Engineer: How does a binder grip a surface where acidic side chains, which are costly to pull out of water, lie among exposed aromatic rings? That is the problem at this site on the divalent-cation tolerance protein CutA from Actinomycetes.

The target is: MSDQLCTVTITAESAEWLAGFIRGLVSNRLAACGNVIPAVRSIYAWDGEVQDDPEALALIHTRAEHVAAIVARADAEHPYDTPQVLAMPITESHPGYRQWVIDQTEPLSDAATR

The starting nanobody is: QVQLVESGGGSVQAGGSLRLSCAASGSTSSIKVMAWFRQAPGKGREGVAVIGKRPYYADAVKGRFTISQDNAKNTLYLQMNSLKPEDTAMYYCAARNSRNVPGQLLKESHFAYWGQGTQVTVSS

Structure prediction before any mutation:
Amino acid sequence: MSDQLCTVTITAESAEWLAGFIRGLVSNRLAACGNVIPAVRSIYAWDGEVQDDPEALALIHTRAEHVAAIVARADAEHPYDTPQVLAMPITESHPGYRQWVIDQTEPLSDAATR
Amino acid sequence: QVQLVESGGGSVQAGGSLRLSCAASGSTSSIKVMAWFRQAPGKGREGVAVIGKRPYYADAVKGRFTISQDNAKNTLYLQMNSLKPEDTAMYYCAARNSRNVPGQLLKESHFAYWGQGTQVTVSS
Repeated sequence: MSDQLCTVTITAESAEWLAGFIRGLVSNRLAACGNVIPAVRSIYAWDGEVQDDPEALALIHTRAEHVAAIVARADAEHPYDTPQVLAMPITESHPGYRQWVIDQTEPLSDAATR
Repeated sequence: QVQLVESGGGSVQAGGSLRLSCAASGSTSSIKVMAWFRQAPGKGREGVAVIGKRPYYADAVKGRFTISQDNAKNTLYLQMNSLKPEDTAMYYCAARNSRNVPGQLLKESHFAYWGQGTQVTVSS
């Protein structure tokens, strides 16, 4: 239960911003790592018109219990007013990689997080 | 209906400073986000600065320009320091009535209300 893993997706205009955000998460042991895809196209509707914007995408691997903290941090730091911050549970994984993600992140506890 | 009127433009030497103002009038309570855009001769209109949850700037002006807002006066400001010839453009105030834009804050198509612009000219 406390070892459930998630991948968190975040988009932003700047790949460099995403890299900096991930550095902060890794440094604080809120995430084990993140991948930055420097070029994606974001297709969405606005005022009845389809938009097509260049963006970057981050894939961040961490414990499910850290998702709320990552969402809160993104809400405070992300340049967008309504950023994409979505979590997807990891249902299967390479066991060594799973253990590495767990080892690189700080588990929540009442004493440690208060 | 919302009306936006810019002022404070003018001519300065490179390295100088200007402060732009944008006065909003009409149904201003519906305005959620205000921004500055600019258009150089022969170019498309580009975003400069916006106040969403917090100030955000285009890379070209970051560290030199400061956006601020006086809600009591419904006025948006742009303090422009260390001006360069490439900052020469018509500067426009823009507004939209929604904060919930999923993505880029300085995308022209997200803004519904526009002023007539104020000219800024920076000579070398």

Analyst: Every structure and binding outcome here is a computed estimate, and none has been measured. Numbering is sequential along each chain, with no antibody scheme. Each round is compared with the parent, the best design up to that point.

Engineer: Round 1 makes the binder edit G103D, in CDR3. What happens?

Analyst: It gives a large predicted loss. The glycine only grazes target Y80 and T82, and the variant cannot be placed reliably. A carboxylate may be unwelcome so near target D53 and E55.

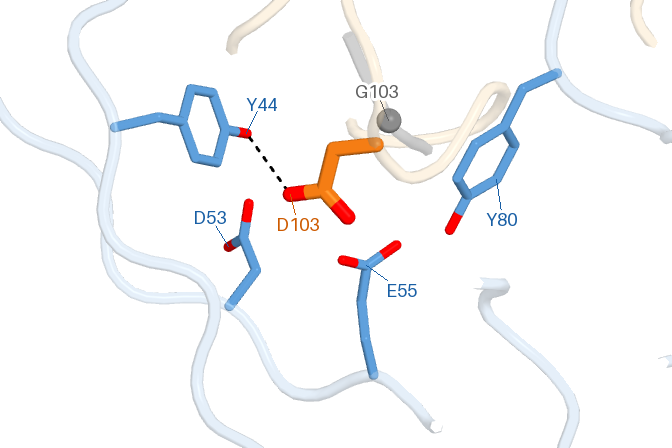
G103D near target Y44, D53, E55 and Y80, with the old side chain gray, the new one orange and target residues blue. The close-ups each come from a single predicted structure, whose polar contacts are dashed; the description keeps to bonds found in a majority of the models.

Engineer: Round 2 pairs R54G in CDR2 with H110D in CDR3.

Analyst: Predicted affinity is lower. The parent's R54 hydrogen-bonds to the target backbone from D75 to H78, at a helix end, while its H110 bonds to target Y44 and rests against Y44 and W46. Glycine has no side chain to offer and aspartate has no ring, but with both changed and the pose uncertain, neither can be singled out.

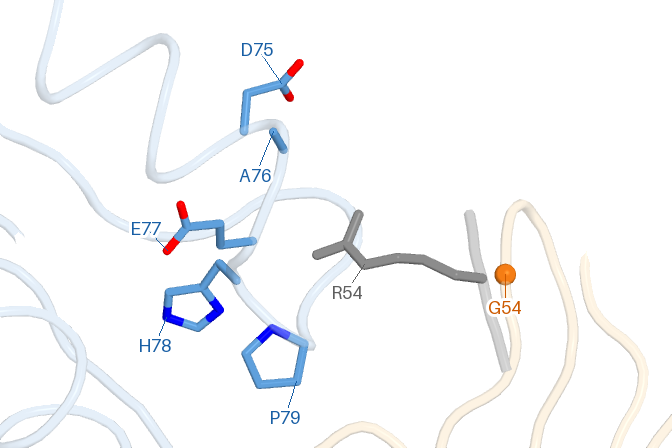
R54G laid onto the parent's pose, beside target D75 through P79.

Engineer: What about P102G with K107R, both in CDR3, in round 3?

Analyst: That is expected to be a weaker binder. Binder P102 lies against target W46, and binder K107 forms a hydrogen bond with target Q51 and a salt bridge with D53. No dependable pose emerges. Glycine could loosen the loop, or arginine could fit less well despite keeping the charge.

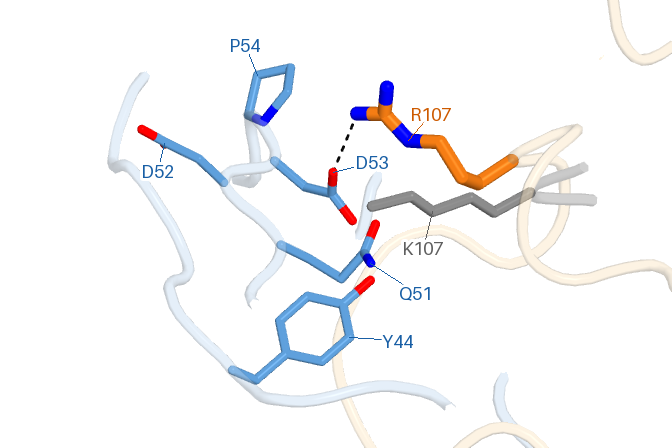
K107R near target Y44, Q51, D52, D53 and P54.

Engineer: Round 4 tries G52Y in CDR2.

Analyst: The edit is predicted to be harmful. The glycine just brushes target D81, next to binder K53, which holds target D75 and D81. A ring might crowd that arrangement, though the variant's placement is too uncertain to tell.

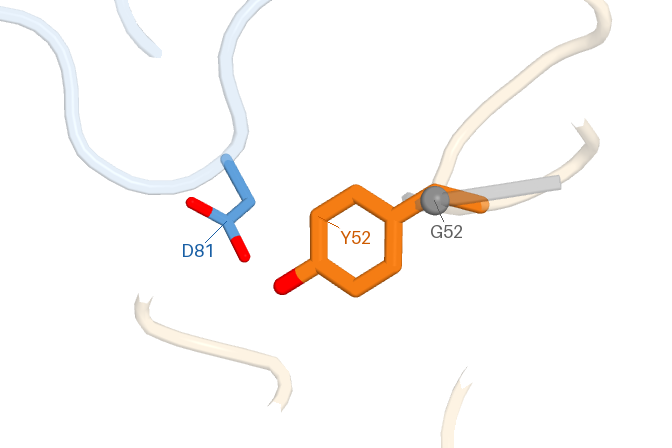
G52Y beside target D81.

Engineer: And R54K by itself, in round 5?

Analyst: It is predicted to be harmless, with no real gain either. Lysine gives up the arginine's backbone hydrogen bonds and only skims target A76 and E77. Perhaps a positive charge near the helix end is enough, or those bonds contribute less than they seem to. The parent stays.

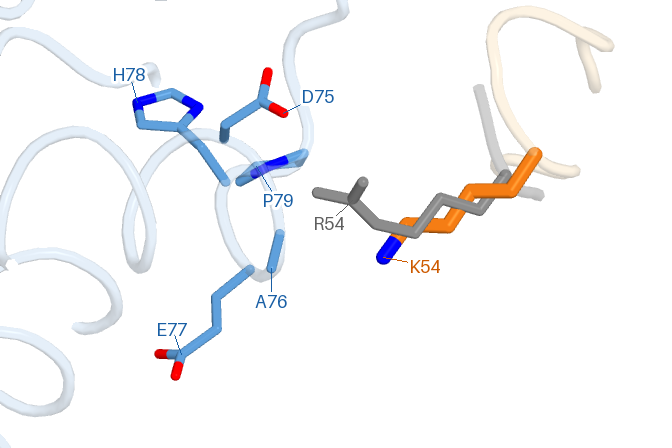
R54K beside target D75 through P79.

Engineer: Round 6 combines Y56L in CDR2 and S109A in CDR3.

Analyst: Predicted affinity is essentially unchanged, so neither is kept. Leucine still leans on target P79 but lacks the tyrosine's hydrogen bond to target E13. Alanine drops the serine's bond to target Q51 and makes only glancing contact with Q51 and W46. Both hydroxyls look dispensable here, unless the effects cancel.

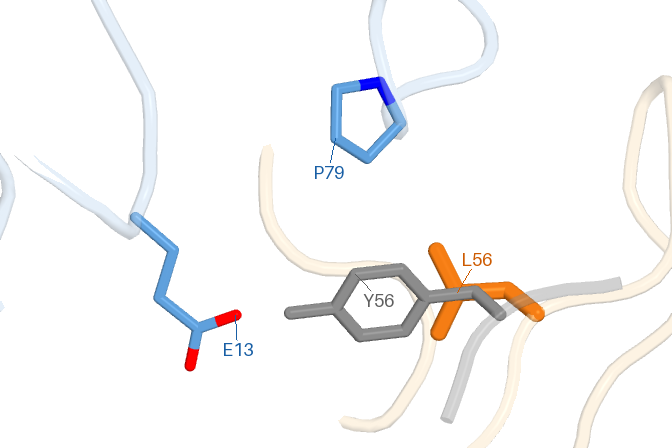
Y56L near target E13 and P79.

Engineer: Round 7 brings G52P in CDR2, with V101I and L105Y in CDR3.

Analyst: The predicted loss is large. In the parent, G52 borders target D81, V101 sits on target W46, and L105 covers target Y80 and D81. Proline restricts the backbone and the other edits add bulk, so a poor fit is plausible. Without a trustworthy pose, the cause stays open.

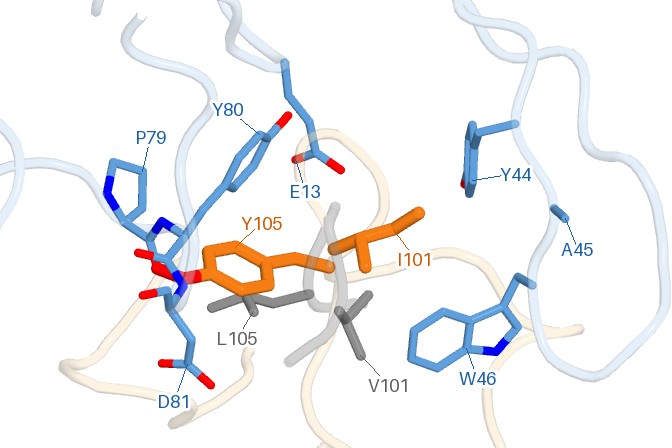
L105Y and V101I near target E13, Y44, A45, W46, P79, Y80 and D81.

Engineer: How do V101F and P102G fare in round 8?

Analyst: Together they lower predicted affinity. Both original residues rest on target W46, and the variant has no reliable pose. Phenylalanine may be too big, or glycine too flexible. P102G has now appeared in two predicted losses, but never alone.

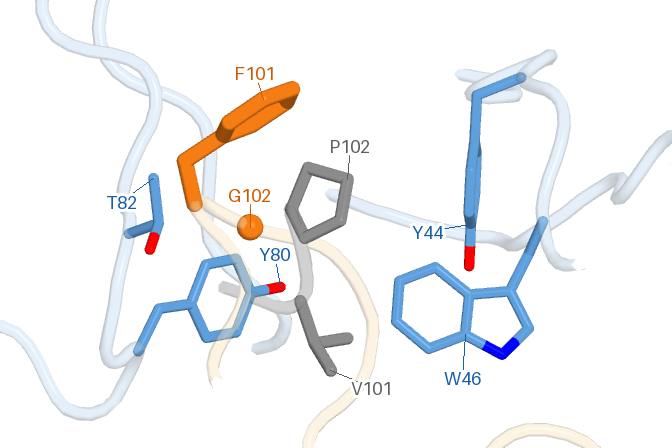
V101F and P102G laid onto the parent's pose, near target Y44, W46, Y80 and T82.

Engineer: Round 9 is R54N, along with S98T and K107N in CDR3.

Analyst: This is expected to be a much weaker binder. Binder S98 hardly meets target W46, whereas R54 bonds to the target's helix end and K107 pairs with target D53. The new pose is unresolved, but removing two positive charges that face an acidic surface is a reasonable suspect.

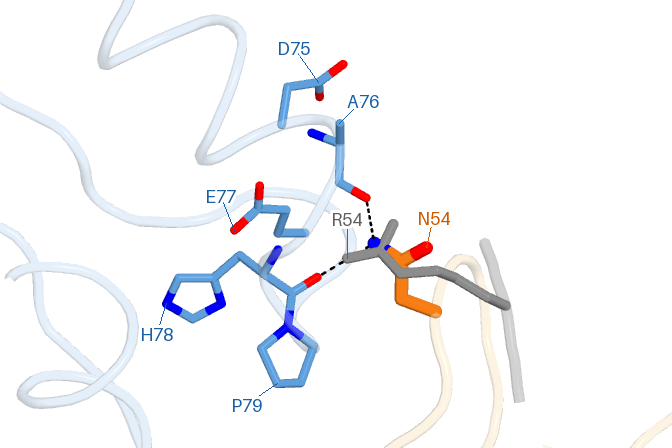
R54N beside target D75 through P79.

Engineer: Round 10 makes N100Q and Q104R, both in CDR3.

Analyst: They give a predicted gain. Glutamine at 100 keeps the hydrogen bond to target T82. Arginine at 104 gives up contact with target D53 and the backbone of P54, stays against E13 and Y80, and adds a salt bridge to E13. Binder Y56 loses its own bond to E13. The new charge pair may explain the gain, though the edits are not separated. Both carry forward.

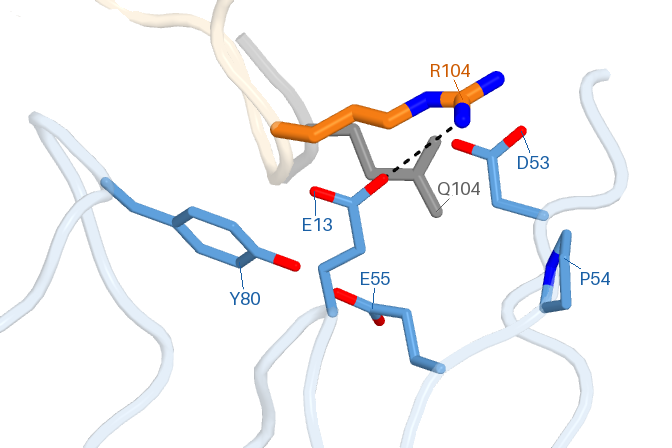
Q104R near target E13, D53, P54, E55 and Y80.

Engineer: On that parent, round 11 tries G103Y.

Analyst: The edit is predicted to be helpful, and it joins the parent. Where glycine scarcely reaches target E55 and Y80, tyrosine lies against target S42 and Y44. Binder P102 loses its packing on target Y44 and W46, so the ring's new contact appears to be worth more than what it displaces.

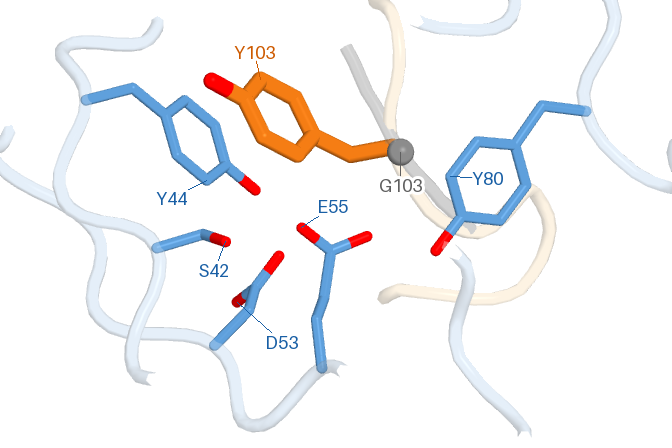
G103Y near target S42, Y44, D53, E55 and Y80.

Engineer: Round 12 has V33T in CDR1, plus L105M and S109I in CDR3.

Analyst: Predicted affinity is higher, and all three are kept. Valine at 33 has no lasting target contact, while threonine adds a hydroxyl that bonds to target D81. Methionine covers target Y80 and D81 as leucine does. Isoleucine trades the serine's bond to target Q51 for packing on Q51 and W46, plus a hydrogen bond from its backbone to W46.

Elsewhere, binder R96 gains a salt bridge to target D81, binder K107 bonds to target Y44, and binder R54 bonds to the backbone of target D75. The interface seems to settle more closely as a whole, and the credit belongs to the set.

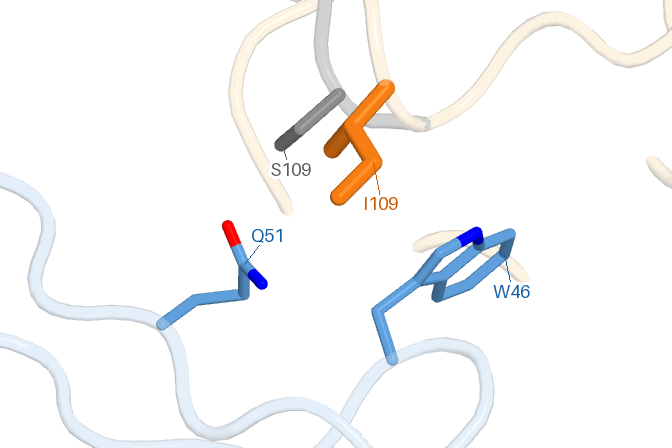
S109I beside target W46 and Q51.

Engineer: What comes of Y56D, Y103W and I109T in round 13?

Analyst: The result is a predicted loss. Aspartate at 56 lacks the tyrosine's bond to target E13, which has returned in the parent, and nearly leaves target P79. Tryptophan still rests on target S42 and Y44. Threonine bonds to target Q51 but lets go of W46. Although binder K107 now packs against Q51, binder T33, R96 and R99 all lose their contacts with target D81. The added negative charge and the reduced packing could each contribute.

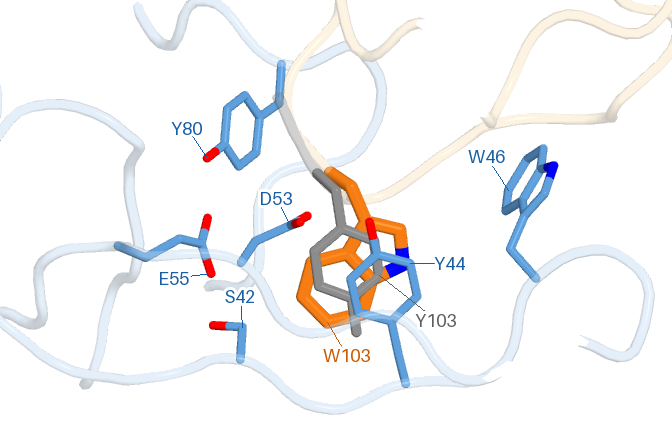
Y103W near target S42, Y44, W46, D53, E55 and Y80.

Engineer: Round 14 makes Y103F, R104H and M105I.

Analyst: Predicted affinity is far lower. Phenylalanine keeps the packing on target S42 and Y44. Histidine bonds to target E13 but loses the arginine's contact with Y80, and isoleucine retains target Y80 but not D81. Binder K53 loses its backbone bond and packing with target D81, and binder R99 moves from D81 to target W46 and a salt bridge with D47. The weakened hold on D81 may matter, but no edit is isolated.

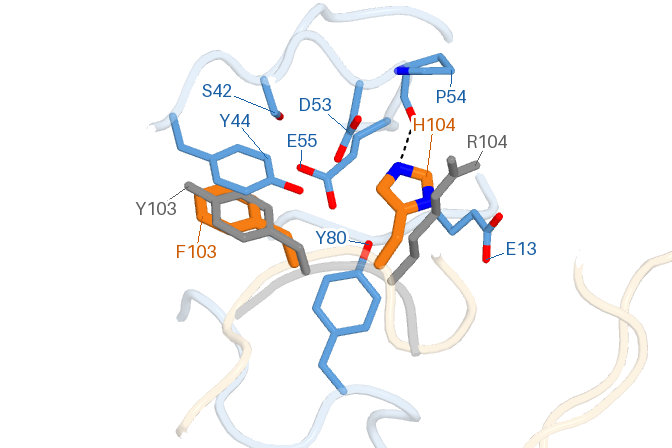
Y103F and R104H near target E13, S42, Y44, D53, P54, E55 and Y80.

Engineer: Round 15 takes V101I alone.

Analyst: That is predicted to be harmful. Isoleucine sits on target W46 just as valine does, and binder R104 even gains packing on target D53. The contacts do not explain the loss.

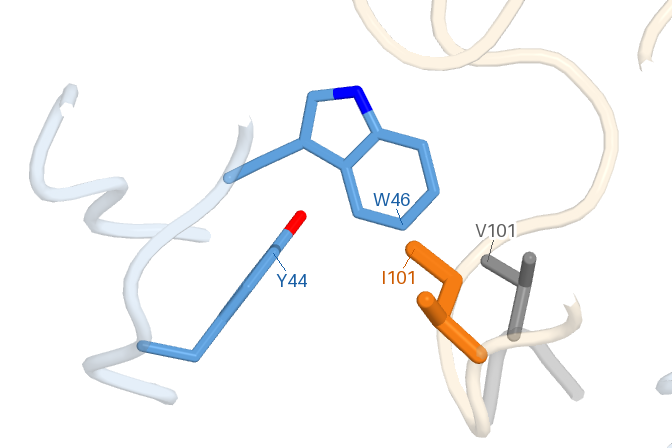
V101I beside target Y44 and W46.

Engineer: Round 16 combines M105L, K107R and I109S.

Analyst: A weaker binder is expected. Leucine keeps target D81 but slips off Y80. Arginine retains the bond to target Q51 and the salt bridge to D53, and adds packing on Q51, but loses the bond to Y44. Serine bonds to Q51 and releases target W46, which binder S98 now touches. As in round 13, binder T33, R96 and R99 lose target D81. Both rounds replace I109, hinting that it helps seat the wider interface, though other edits accompany it each time.

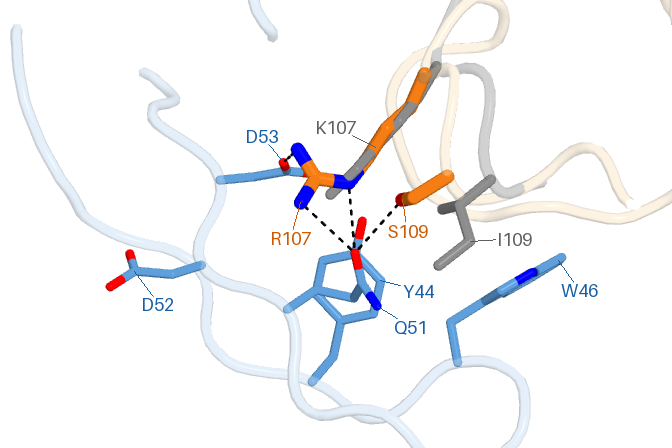
K107R and I109S near target Y44, W46, Q51, D52 and D53.

Engineer: And Y103K in round 17?

Analyst: It brings a large predicted loss. The tyrosine's ring rests on target S42 and Y44, and the lysine variant has no credible pose. With aspartate also faring badly in round 1, this spot seems to want a ring more than a charge of either sign, despite the nearby acids.

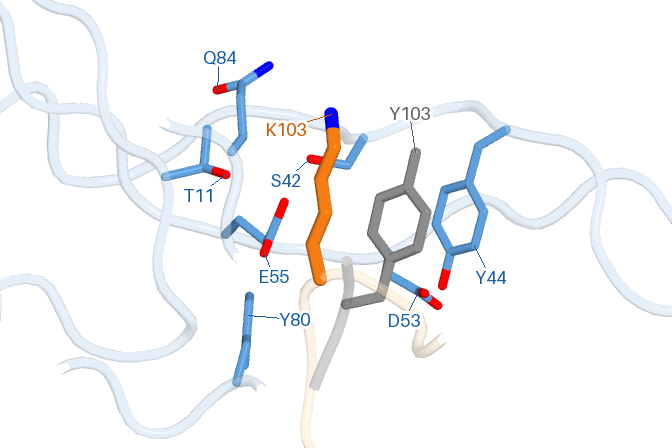
Y103K near target T11, S42, Y44, D53, E55, Y80 and Q84.

Engineer: Which design comes out best overall?

Analyst: The one from round 12, carrying V33T, N100Q, G103Y, Q104R, L105M and S109I. Its predicted affinity is far higher than the starting design's, and its modelled interface is moderately confident.

Its sequence is: QVQLVESGGGSVQAGGSLRLSCAASGSTSSIKTMAWFRQAPGKGREGVAVIGKRPYYADAVKGRFTISQDNAKNTLYLQMNSLKPEDTAMYYCAARNSRQVPYRMLKEIHFAYWGQGTQVTVSS

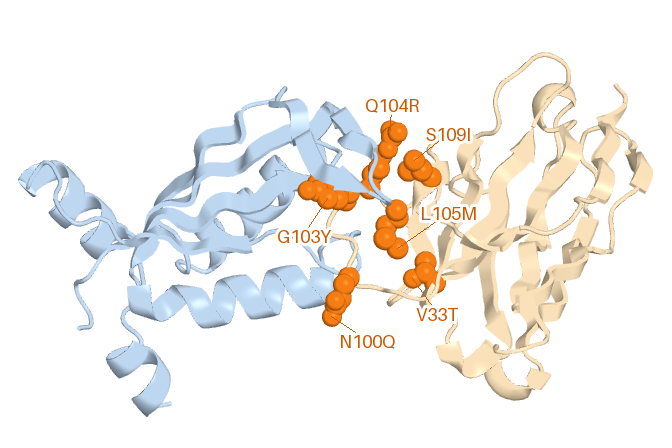
The final complex, with the target pale blue, the binder pale orange and side chains that differ from the start as orange spheres.

Engineer: So what does this target want from a binder?

Analyst: The predictions favor nonpolar cover for its aromatics and polar or positive partners for its acids. On the aromatic side, that means tyrosine at binder 103 against target S42 and Y44, and valine at 101, isoleucine at 109 and histidine at 110 around target W46. Methionine at 105 and arginine at 104 cover target Y80. That arginine also packs on target E13, though its salt bridge is absent from the final model.

Among the acids, target D81 is the hub, met by binder T33, K53, R96, R99 and M105. Binder K53 also pairs with target D75, and binder K107 with target D53. Arginine or lysine serves at binder 54, and position 56 appears to accept tyrosine or leucine against target P79.

The predictions argue against aspartate or lysine at 103, a bulky ring at 52, and even one extra carbon at 101. Less certainly, because those edits come in groups, they disfavor adding acids, removing positive charges, putting glycine at 102, and making changes that loosen the hold on target W46 and D81.